# Reshaping a Helical Minibinder on a Guanylate Kinase-like Domain

The surface in question is a patch of tyrosines, lysines and small greasy side chains on the guanylate kinase-like domain-containing protein from the Patescibacteria group. One edge is a helix carrying K111, Y112, K115 and Y116; the middle is strand residues Y74, T75, Y76 and Y83; the far edge is a helix with K59, L63 and K67. An 81-residue helical minibinder covers it. Its helix 2 crosses the first edge and the middle, a loop follows, and helix 3 lies along the far edge. Every structure here is computed, and every verdict on binding comes from a predicted score for the interface, not from an experiment.

Target sequence: MIEQNKKVIVIAGPTGSGESTITNKIIEKYPNYTRLVTATTRQPRLKEKQAVDYYFFSKEIFLQEIKKGNIIEYTYVKNRDVYYGSYKLDLEEKFKKGLTVVVNPDIVGTKYYKKYYNAVTIFIKPQSINDLTGRLKKRDPSISKEELKNRIEDAKREIEEEEQFYDYIVINHENKLDEAILEVENIITKKRAKKTG

Starting binder sequence: SRVEEERKELIRRARELLEELKEAVEKLEETGKNDEFVFIMFMFIRFMRQVQEDMDKFSKKDLEAIVQVIRDLLEKVRALL

Modelled complex:
Amino acid sequence: MIEQNKKVIVIAGPTGSGESTITNKIIEKYPNYTRLVTATTRQPRLKEKQAVDYYFFSKEIFLQEIKKGNIIEYTYVKNRDVYYGSYKLDLEEKFKKGLTVVVNPDIVGTKYYKKYYNAVTIFIKPQSINDLTGRLKKRDPSISKEELKNRIEDAKREIEEEEQFYDYIVINHENKLDEAILEVENIITKKRAKKTG
Amino acid sequence: SRVEEERKELIRRARELLEELKEAVEKLEETGKNDEFVFIMFMFIRFMRQVQEDMDKFSKKDLEAIVQVIRDLLEKVRALL
């Protein structure tokens, strides 16, 4: 019987906060932690593998998996005409292996995992909004000024309105990624850390 | 064209069905039962609102799949009322 408490860890934050990098470092260091493999309707890239990088579905299959209850946390990326969603069967299979699953959802997904999976929820904040601008440009060098402005405004709103719903807040200071990782490690190994702003 | 008219009708049908689904899910929420399923249905409705903004670009086949899934979910929600 797998113990149900703390089977899911939410690591979230505005785009560019470093949540994916921190997640990758945790998974690399701790073999009992894994990431959730998501479902997508985009085509696989050259070296991507089915059920490893993503579950690659057609739009029809994706919708049928929603109907079956196998996909949760769905989103549509209109400029690429692509669906994404969390594949619940991947989550369940990893629980059967005794793994703790790290997820990177938005606030609605965070509330879902907290309520129905008793997840530990961690919000990663950047040191400053200016740091986000540089990180977003590096991630998408072709990003328009308008899109960049919209993402920065969304990040500001997420920090102001959403961080209060998370159990823990971790600030990813410039050039101190290892300290942010250590703080996340302390949280997930059940050391007591109060929310920090 | 005939295909374009069929696509427009499918878009209209999908919007109508989504509104019916939203209303049915709200009624199910009021019962206090099926709490997780209700949450998942509101996530689906949020997803479909994003899709609706771009349906004019969808193929007829994709629109047919959308209509059918919303209809099937609506039937499922109504069966729980």

The starting binder is the first incumbent. Each mutant is compared with the incumbent of its moment and replaces it only if it ranks better.

1. The first mutant carries four substitutions: D to I at position 35, F to H at 39, K to A at 61 and D to E at 62. It is far less likely to bind, by the model, and the incumbent stays. In helix 2, D35 forms a salt bridge with target K115 and hydrogen bonds to Y116, while F39 lies against V108, K111, Y112 and Y116. In helix 3, D62 pairs with K59, and K61 has little contact. The mutant has no reliable predicted placement on the target. Losing the acid beside K115 may contribute, but the four changes cannot be separated.

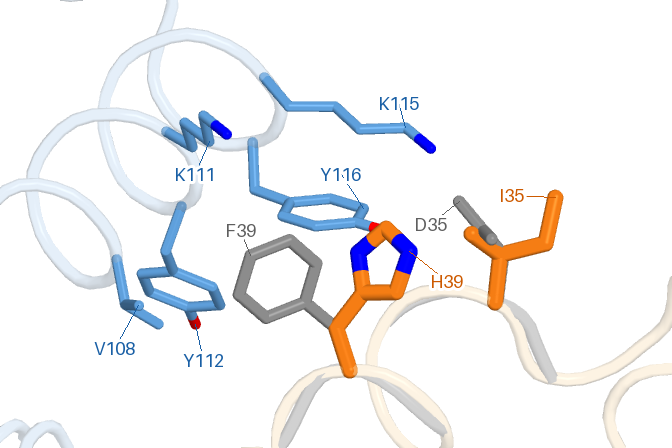
Binder substitutions D to I at position 35 and F to H at position 39, laid onto the earlier pose near target K111, Y112, K115 and Y116, with old side chains gray, new ones orange and target residues blue. The close-ups each come from a single predicted structure, whose polar contacts are dashed; a bond that most other predictions lack is treated as absent in the text.

2. The next mutant has one substitution, D to N at position 54, near the end of helix 2. The modelled interface improves, and N54 is carried forward. Both D54 and N54 hydrogen-bond to target Y76 and rest against Y76 and K78, so the local contacts do not explain the gain. Elsewhere, binder V69 gains contact with K67 and M43 with Y74, while Q50 loses its hydrogen bonds to T75 and Y76. What the change shows is that a neutral amide can replace the acid here.

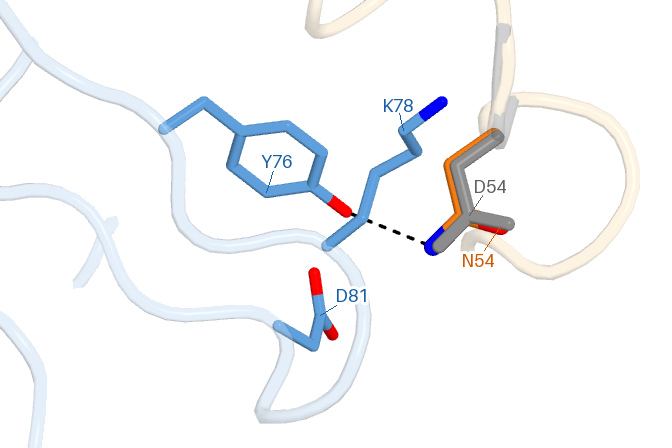
Binder substitution D to N at position 54, near target Y76, K78 and D81.

3. Here F becomes L at position 39, in the part of helix 2 that faces the target's tyrosine-bearing helix. The mutant ranks worse than the incumbent, so F39 is kept. The phenylalanine touches V108, K111, Y112 and Y116; the leucine keeps only Y112. A smaller side chain without an aromatic ring probably covers this stretch less well.

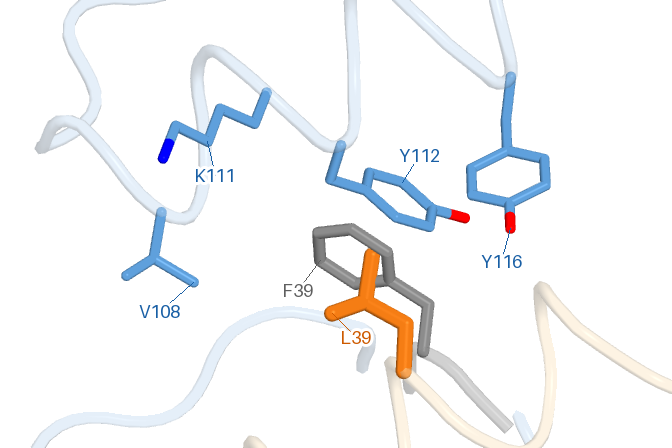
Binder substitution F to L at position 39, near target V108, K111, Y112 and Y116.

4. Four substitutions arrive together: F to L at position 47, V to F at 51, F to N at 58 and V to L at 69. They are predicted to destabilize the complex severely, and none is kept. In the incumbent, F47 of helix 2 contacts target Y74, T75, Y76 and Y83; V51 and the loop residue F58 both lie against Y76; and V69 of helix 3 meets L63 and K67. With all four altered, the model cannot settle on a binding pose. Which change does the damage is unresolved.

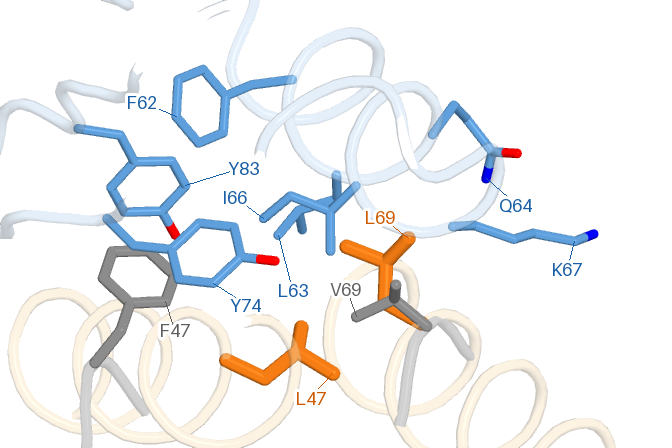
Binder substitutions F to L at position 47 and V to L at position 69, laid onto the earlier pose near target L63, I66, K67, Y74 and Y83.

5. Position 47, at the centre of helix 2, now changes alone, from F to V. The modelled interface deteriorates, and F47 stays in the incumbent. Valine holds on to target Y74 but gives up T75, Y76 and Y83. Some contacts appear nearby, including a hydrogen bond from the backbone of binder I40 to Y74, while Q50 and N54 lose their packing against Y76. The likeliest reason is size: valine is too small to span the surface that phenylalanine covers.

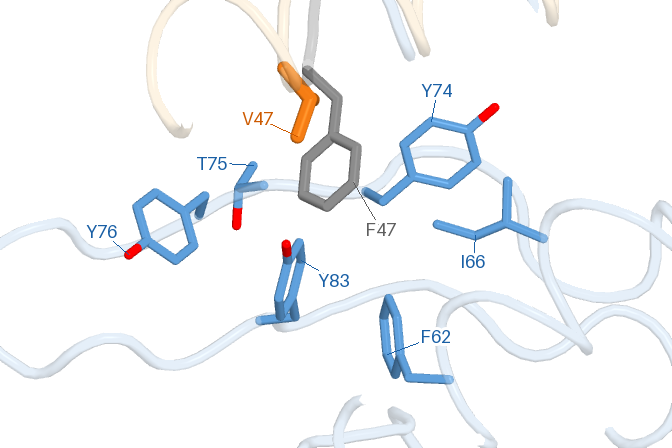
Binder substitution F to V at position 47, near target Y74, T75, Y76 and Y83.

6. This mutant combines D to S at position 35, M to E at 43, F to W at 47 and V to H at 69. By the model it is much less likely to bind, and the incumbent stands. D35 had its charge pairing with target K115, M43 lay against Y74, V108 and Y112, F47 covered the central tyrosines, and V69 met L63 and K67. No dependable pose remains. Placing a charge at 43, among largely nonpolar and aromatic neighbours, is a plausible contributor, though the group hides each separate effect.

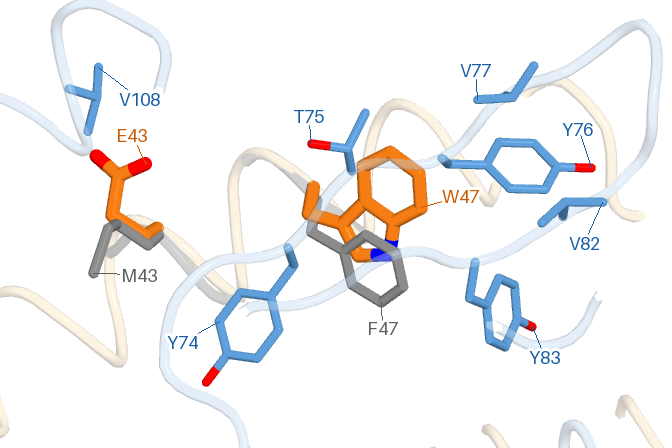
Binder substitutions M to E at position 43 and F to W at position 47, laid onto the earlier pose near target Y74, T75, Y76, Y83 and V108.

7. A single substitution, F to L at position 44 in helix 2, comes next. The mutant ranks far worse, and F44 is retained. The phenylalanine sits against target I66 and Y74, linking the far helix to the central strands. With leucine, the predicted binding pose is no longer trustworthy. Leucine is also nonpolar, so the loss probably reflects the missing aromatic ring and its bulk.

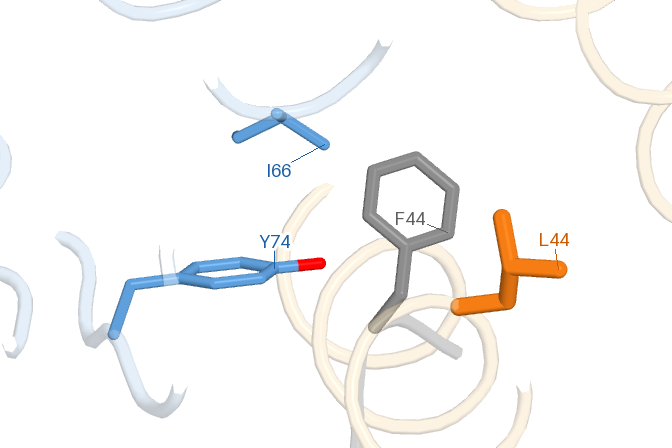
Binder substitution F to L at position 44, near target I66 and Y74.

8. The substitutions here are D to T at position 35, E to Q at 36, F to M at 58 and K to Y at 61. Together they are predicted to destabilize the complex strongly, and all are dropped. D35 and E36 sit side by side in helix 2, the first pairing with target K115 and the second hydrogen-bonding to Y112. F58 covers Y76, and K61 only grazes E60. The mutant has no convincing placement. Removing two negative charges near a lysine-rich helix may hurt, but the set does not isolate that effect.

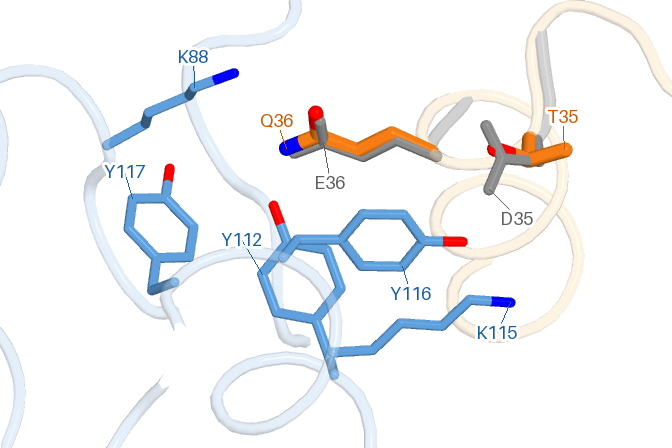
Binder substitutions D to T at position 35 and E to Q at position 36, laid onto the earlier pose near target K88, Y112, K115 and Y116.

9. Four more changes are made at once: D to E at position 35, F to R at 47, F to Y at 58 and I to V at 66. The mutant is less likely to bind, by the model, and the incumbent remains. E35 keeps the salt bridge with target K115 and the backbone hydrogen bond to Y116, but loses the other hydrogen bond and the packing there. R47 pairs with D106 and hydrogen-bonds to the backbone of Y74, while binder R46 lets go of D106. Y58 trades Y76 for D81, and position 66 has only slight contact throughout. The weaker hold at 35 may matter, but the contacts do not settle it.

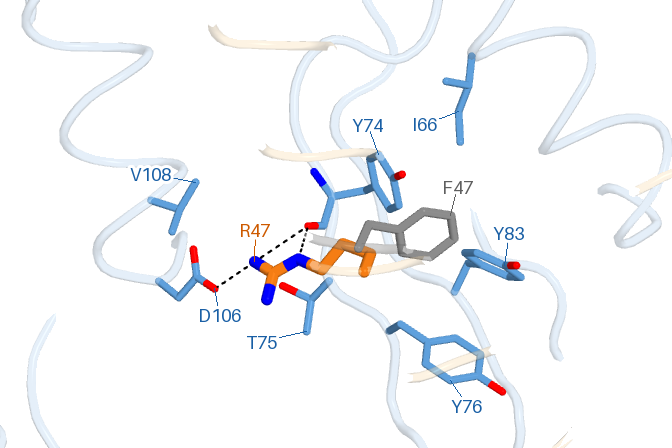
Binder substitution F to R at position 47, near target Y74, T75, Y76, Y83 and D106.

10. This mutant joins E to A at position 36, V to M at 51, D to E at 62 and K to E at 76. The modelled interface deteriorates badly, and nothing is carried forward. E36 had touched target Y112 and Y116, V51 had lain against Y76, D62 had paired with K59, and K76 had hydrogen-bonded to the backbone of K67. None of this survives in a reliable pose. Alanine at 36 cannot make the side-chain hydrogen bond that glutamate makes, yet its share of the loss is unknown.

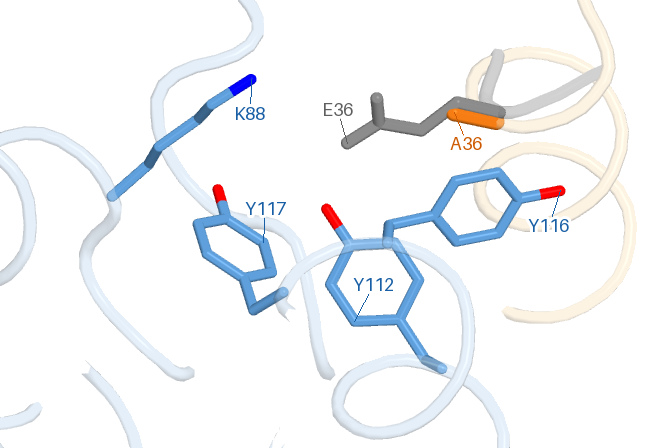
Binder substitution E to A at position 36, laid onto the earlier pose near target K88, Y112 and Y116.

11. In helix 3, D is replaced by A at position 72. This lone substitution makes the mutant rank far worse, so D72 stays. The aspartate forms a salt bridge with target K67 and packs against it; with alanine, the model finds no secure pose. Alanine has no charge to offer the lysine, which is the probable reason.

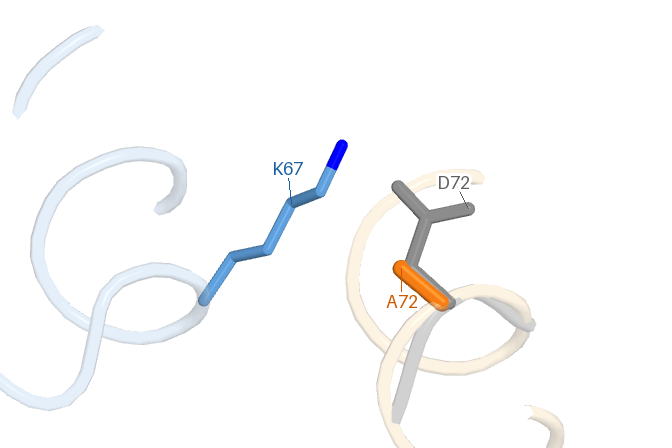
Binder substitution D to A at position 72, laid onto the earlier pose near target K67.

12. One residue along, L becomes T at position 73. The mutant is far less likely to bind, by the model, and L73 is kept. Leucine makes only light contact with target I66 and K67, but threonine makes no lasting contact, and neighbouring V69 loses its hold on K67. A smaller, more polar side chain seems a poor match for this edge.

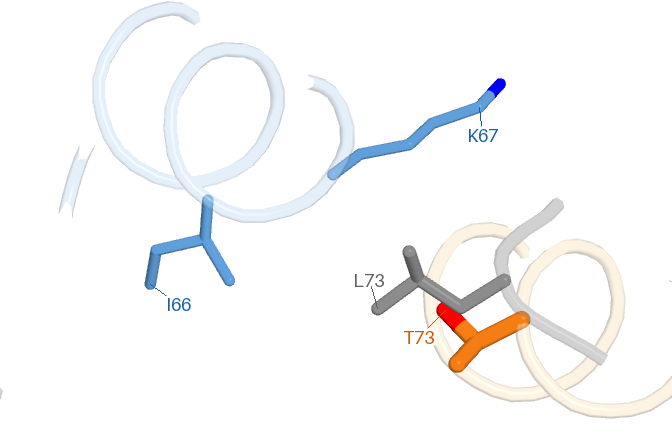
Binder substitution L to T at position 73, near target I66 and K67.

13. The four substitutions here are E to A at position 30, F to R at 47, F to Y at 58 and Q to E at 68. The modelled interface improves, and all four join the incumbent. Positions 30 and 68 have no lasting target contact before or after. R47 touches Y74 and T75, hydrogen-bonds to the backbone of Y74 and pairs with D106, a contact R46 gives up. Y58 hydrogen-bonds to Y76 and D81. Arginine's charge suits D106, but mutant 9 held the same changes at 47 and 58 and ranked worse, so neither earns the credit alone.

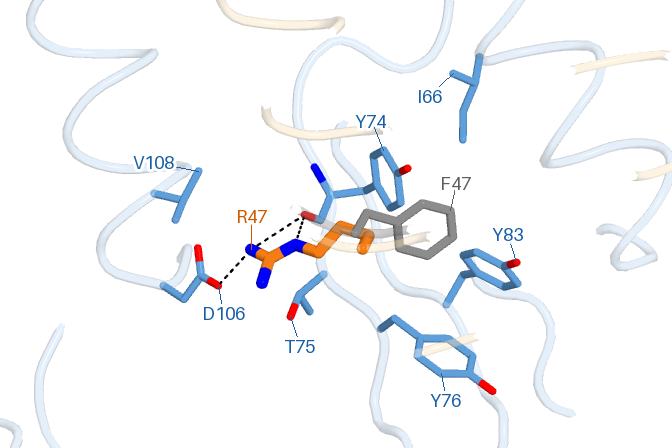
Binder substitution F to R at position 47, near target Y74, T75, Y76, Y83 and D106.

14. F gives way to L at position 37 of helix 2. The complex is predicted to be much less stable, and F37 remains. Neither side chain has a lasting contact with the target, and binder F44 even regains Y74. The interface contacts therefore do not explain the loss; a role for F37 within the binder itself is possible but not shown.

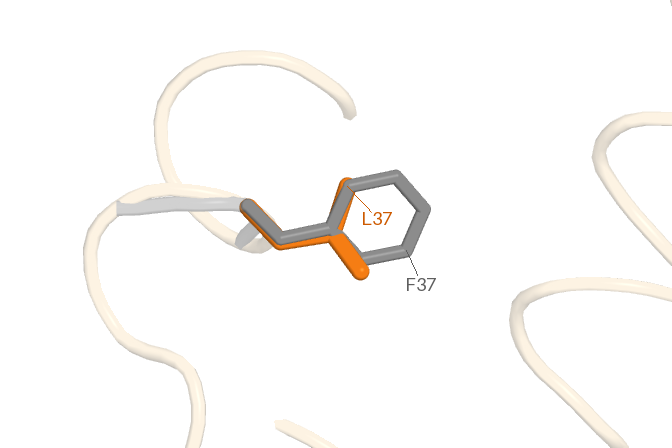
Binder substitution F to L at position 37, with no target residue close enough to be drawn.

15. Now D to A at position 35, M to W at 43, V to L at 51 and L to E at 73 are combined. The mutant ranks far worse, and the incumbent is unchanged. The group disturbs the pairing of D35 with target K115, the contact of M43 with E73 and V108, that of V51 with Y76 and Y83, and that of L73 with K67. No credible pose results. Loss of the charge at 35 is one possible cause among several.

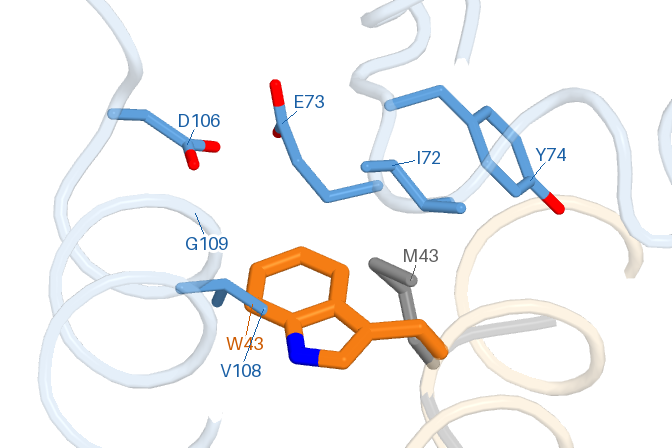
Binder substitution M to W at position 43, laid onto the earlier pose near target E73, Y74, D106 and V108.

16. Position 72 returns, this time with D to E. The mutant is about as likely to bind as the incumbent, by the model, and D72 is kept. Glutamate preserves both the salt bridge with target K67 and the packing against it. The shared negative charge presumably explains why the longer acid is tolerated.

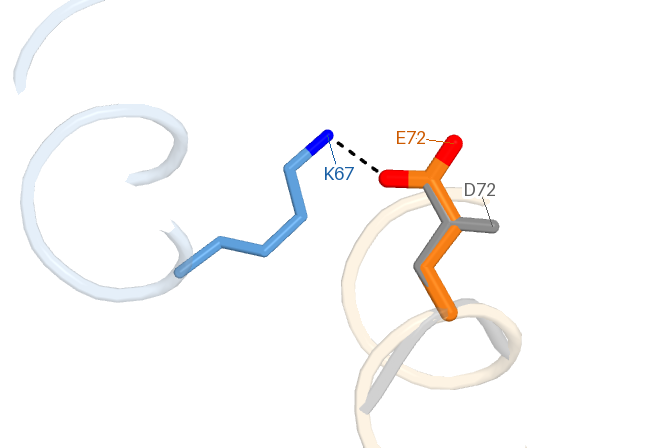
Binder substitution D to E at position 72, near target K67.

17. At position 73, L is replaced by E, with no other change. The modelled interface deteriorates sharply, and L73 stays. The leucine had rested against target K67; the glutamate leaves no dependable pose. Although an acid could in principle attract a lysine, a nonpolar side chain appears to be what this position needs.

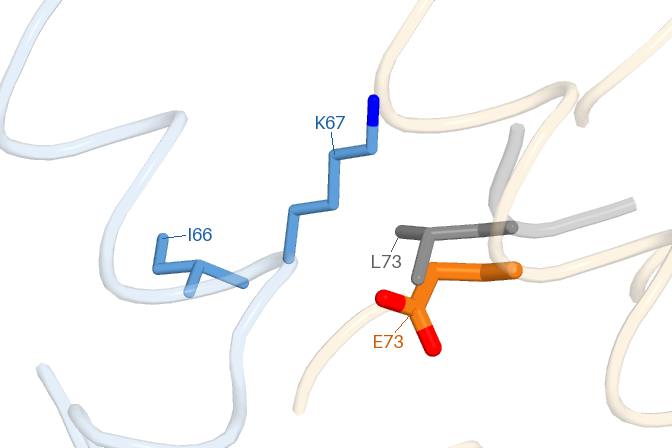
Binder substitution L to E at position 73, near target I66 and K67.

18. Finally, D becomes I at position 35, by itself. The mutant is far less likely to bind, by the model, and D35 is retained. The aspartate's salt bridge with target K115, its hydrogen bonds to Y116 and its packing there are not replaced by any reliable pose. Isoleucine cannot supply the negative charge, the most likely reason for the loss.

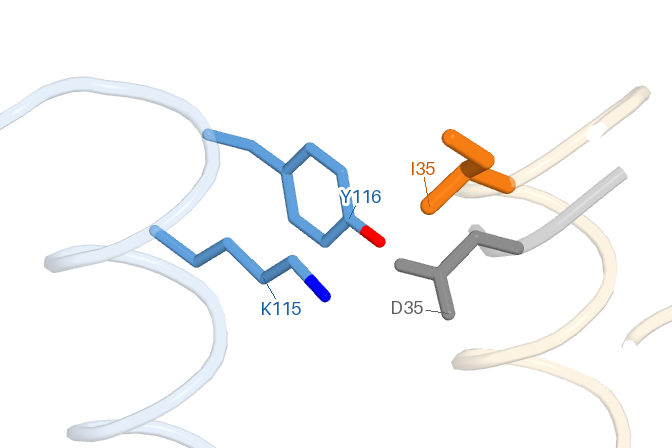
Binder substitution D to I at position 35, near target K115 and Y116.

The overall best is mutant 13, which carries N54 together with A30, R47, Y58 and E68. It is predicted to bind better than the starting design.

Final binder sequence: SRVEEERKELIRRARELLEELKEAVEKLEATGKNDEFVFIMFMFIRRMRQVQENMDKYSKKDLEAIVEVIRDLLEKVRALL

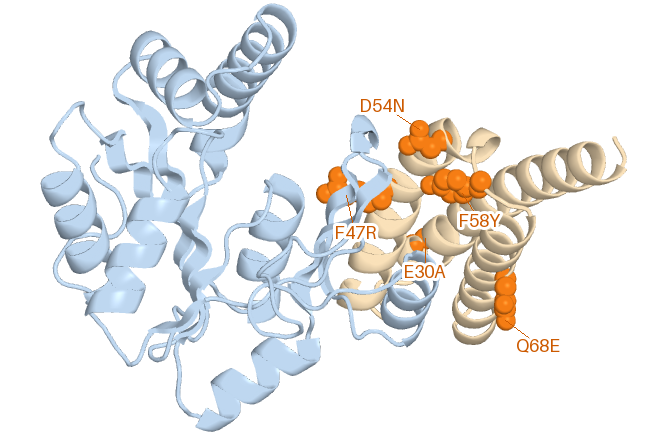
The whole final complex, with the target pale blue, the binder pale orange and the side chains that differ from the start shown as orange spheres.

What does this target want from a binder? The predictions favor acids opposite its lysines. Aspartate at 35 meets K115 and Y116, and isoleucine there fails alone; glutamate was tried only in a group that ranked worse, so it remains uncertain. At 72, either acid serves K67, while alanine does not. Between these ends, the predictions favor phenylalanine at 39 and 44, against the tyrosines and their nonpolar neighbours, and leucine at 73, where threonine and glutamate both fare far worse. Asparagine is preferred to aspartate at 54. At 47, valine is too little; arginine, reaching D106, belongs to the best design but also to a poorer one, as does tyrosine at 58, so their value depends on context or on their companions. Positions 36, 43, 51 and 69 contact the target too, but were changed only in groups, which leaves their needs open. The predictions advise against removing the acids at 35 and 72, trimming the aromatics at 39 and 44, or putting a polar side chain at 73. They also favor leaving F37 alone, even though it does not touch the target.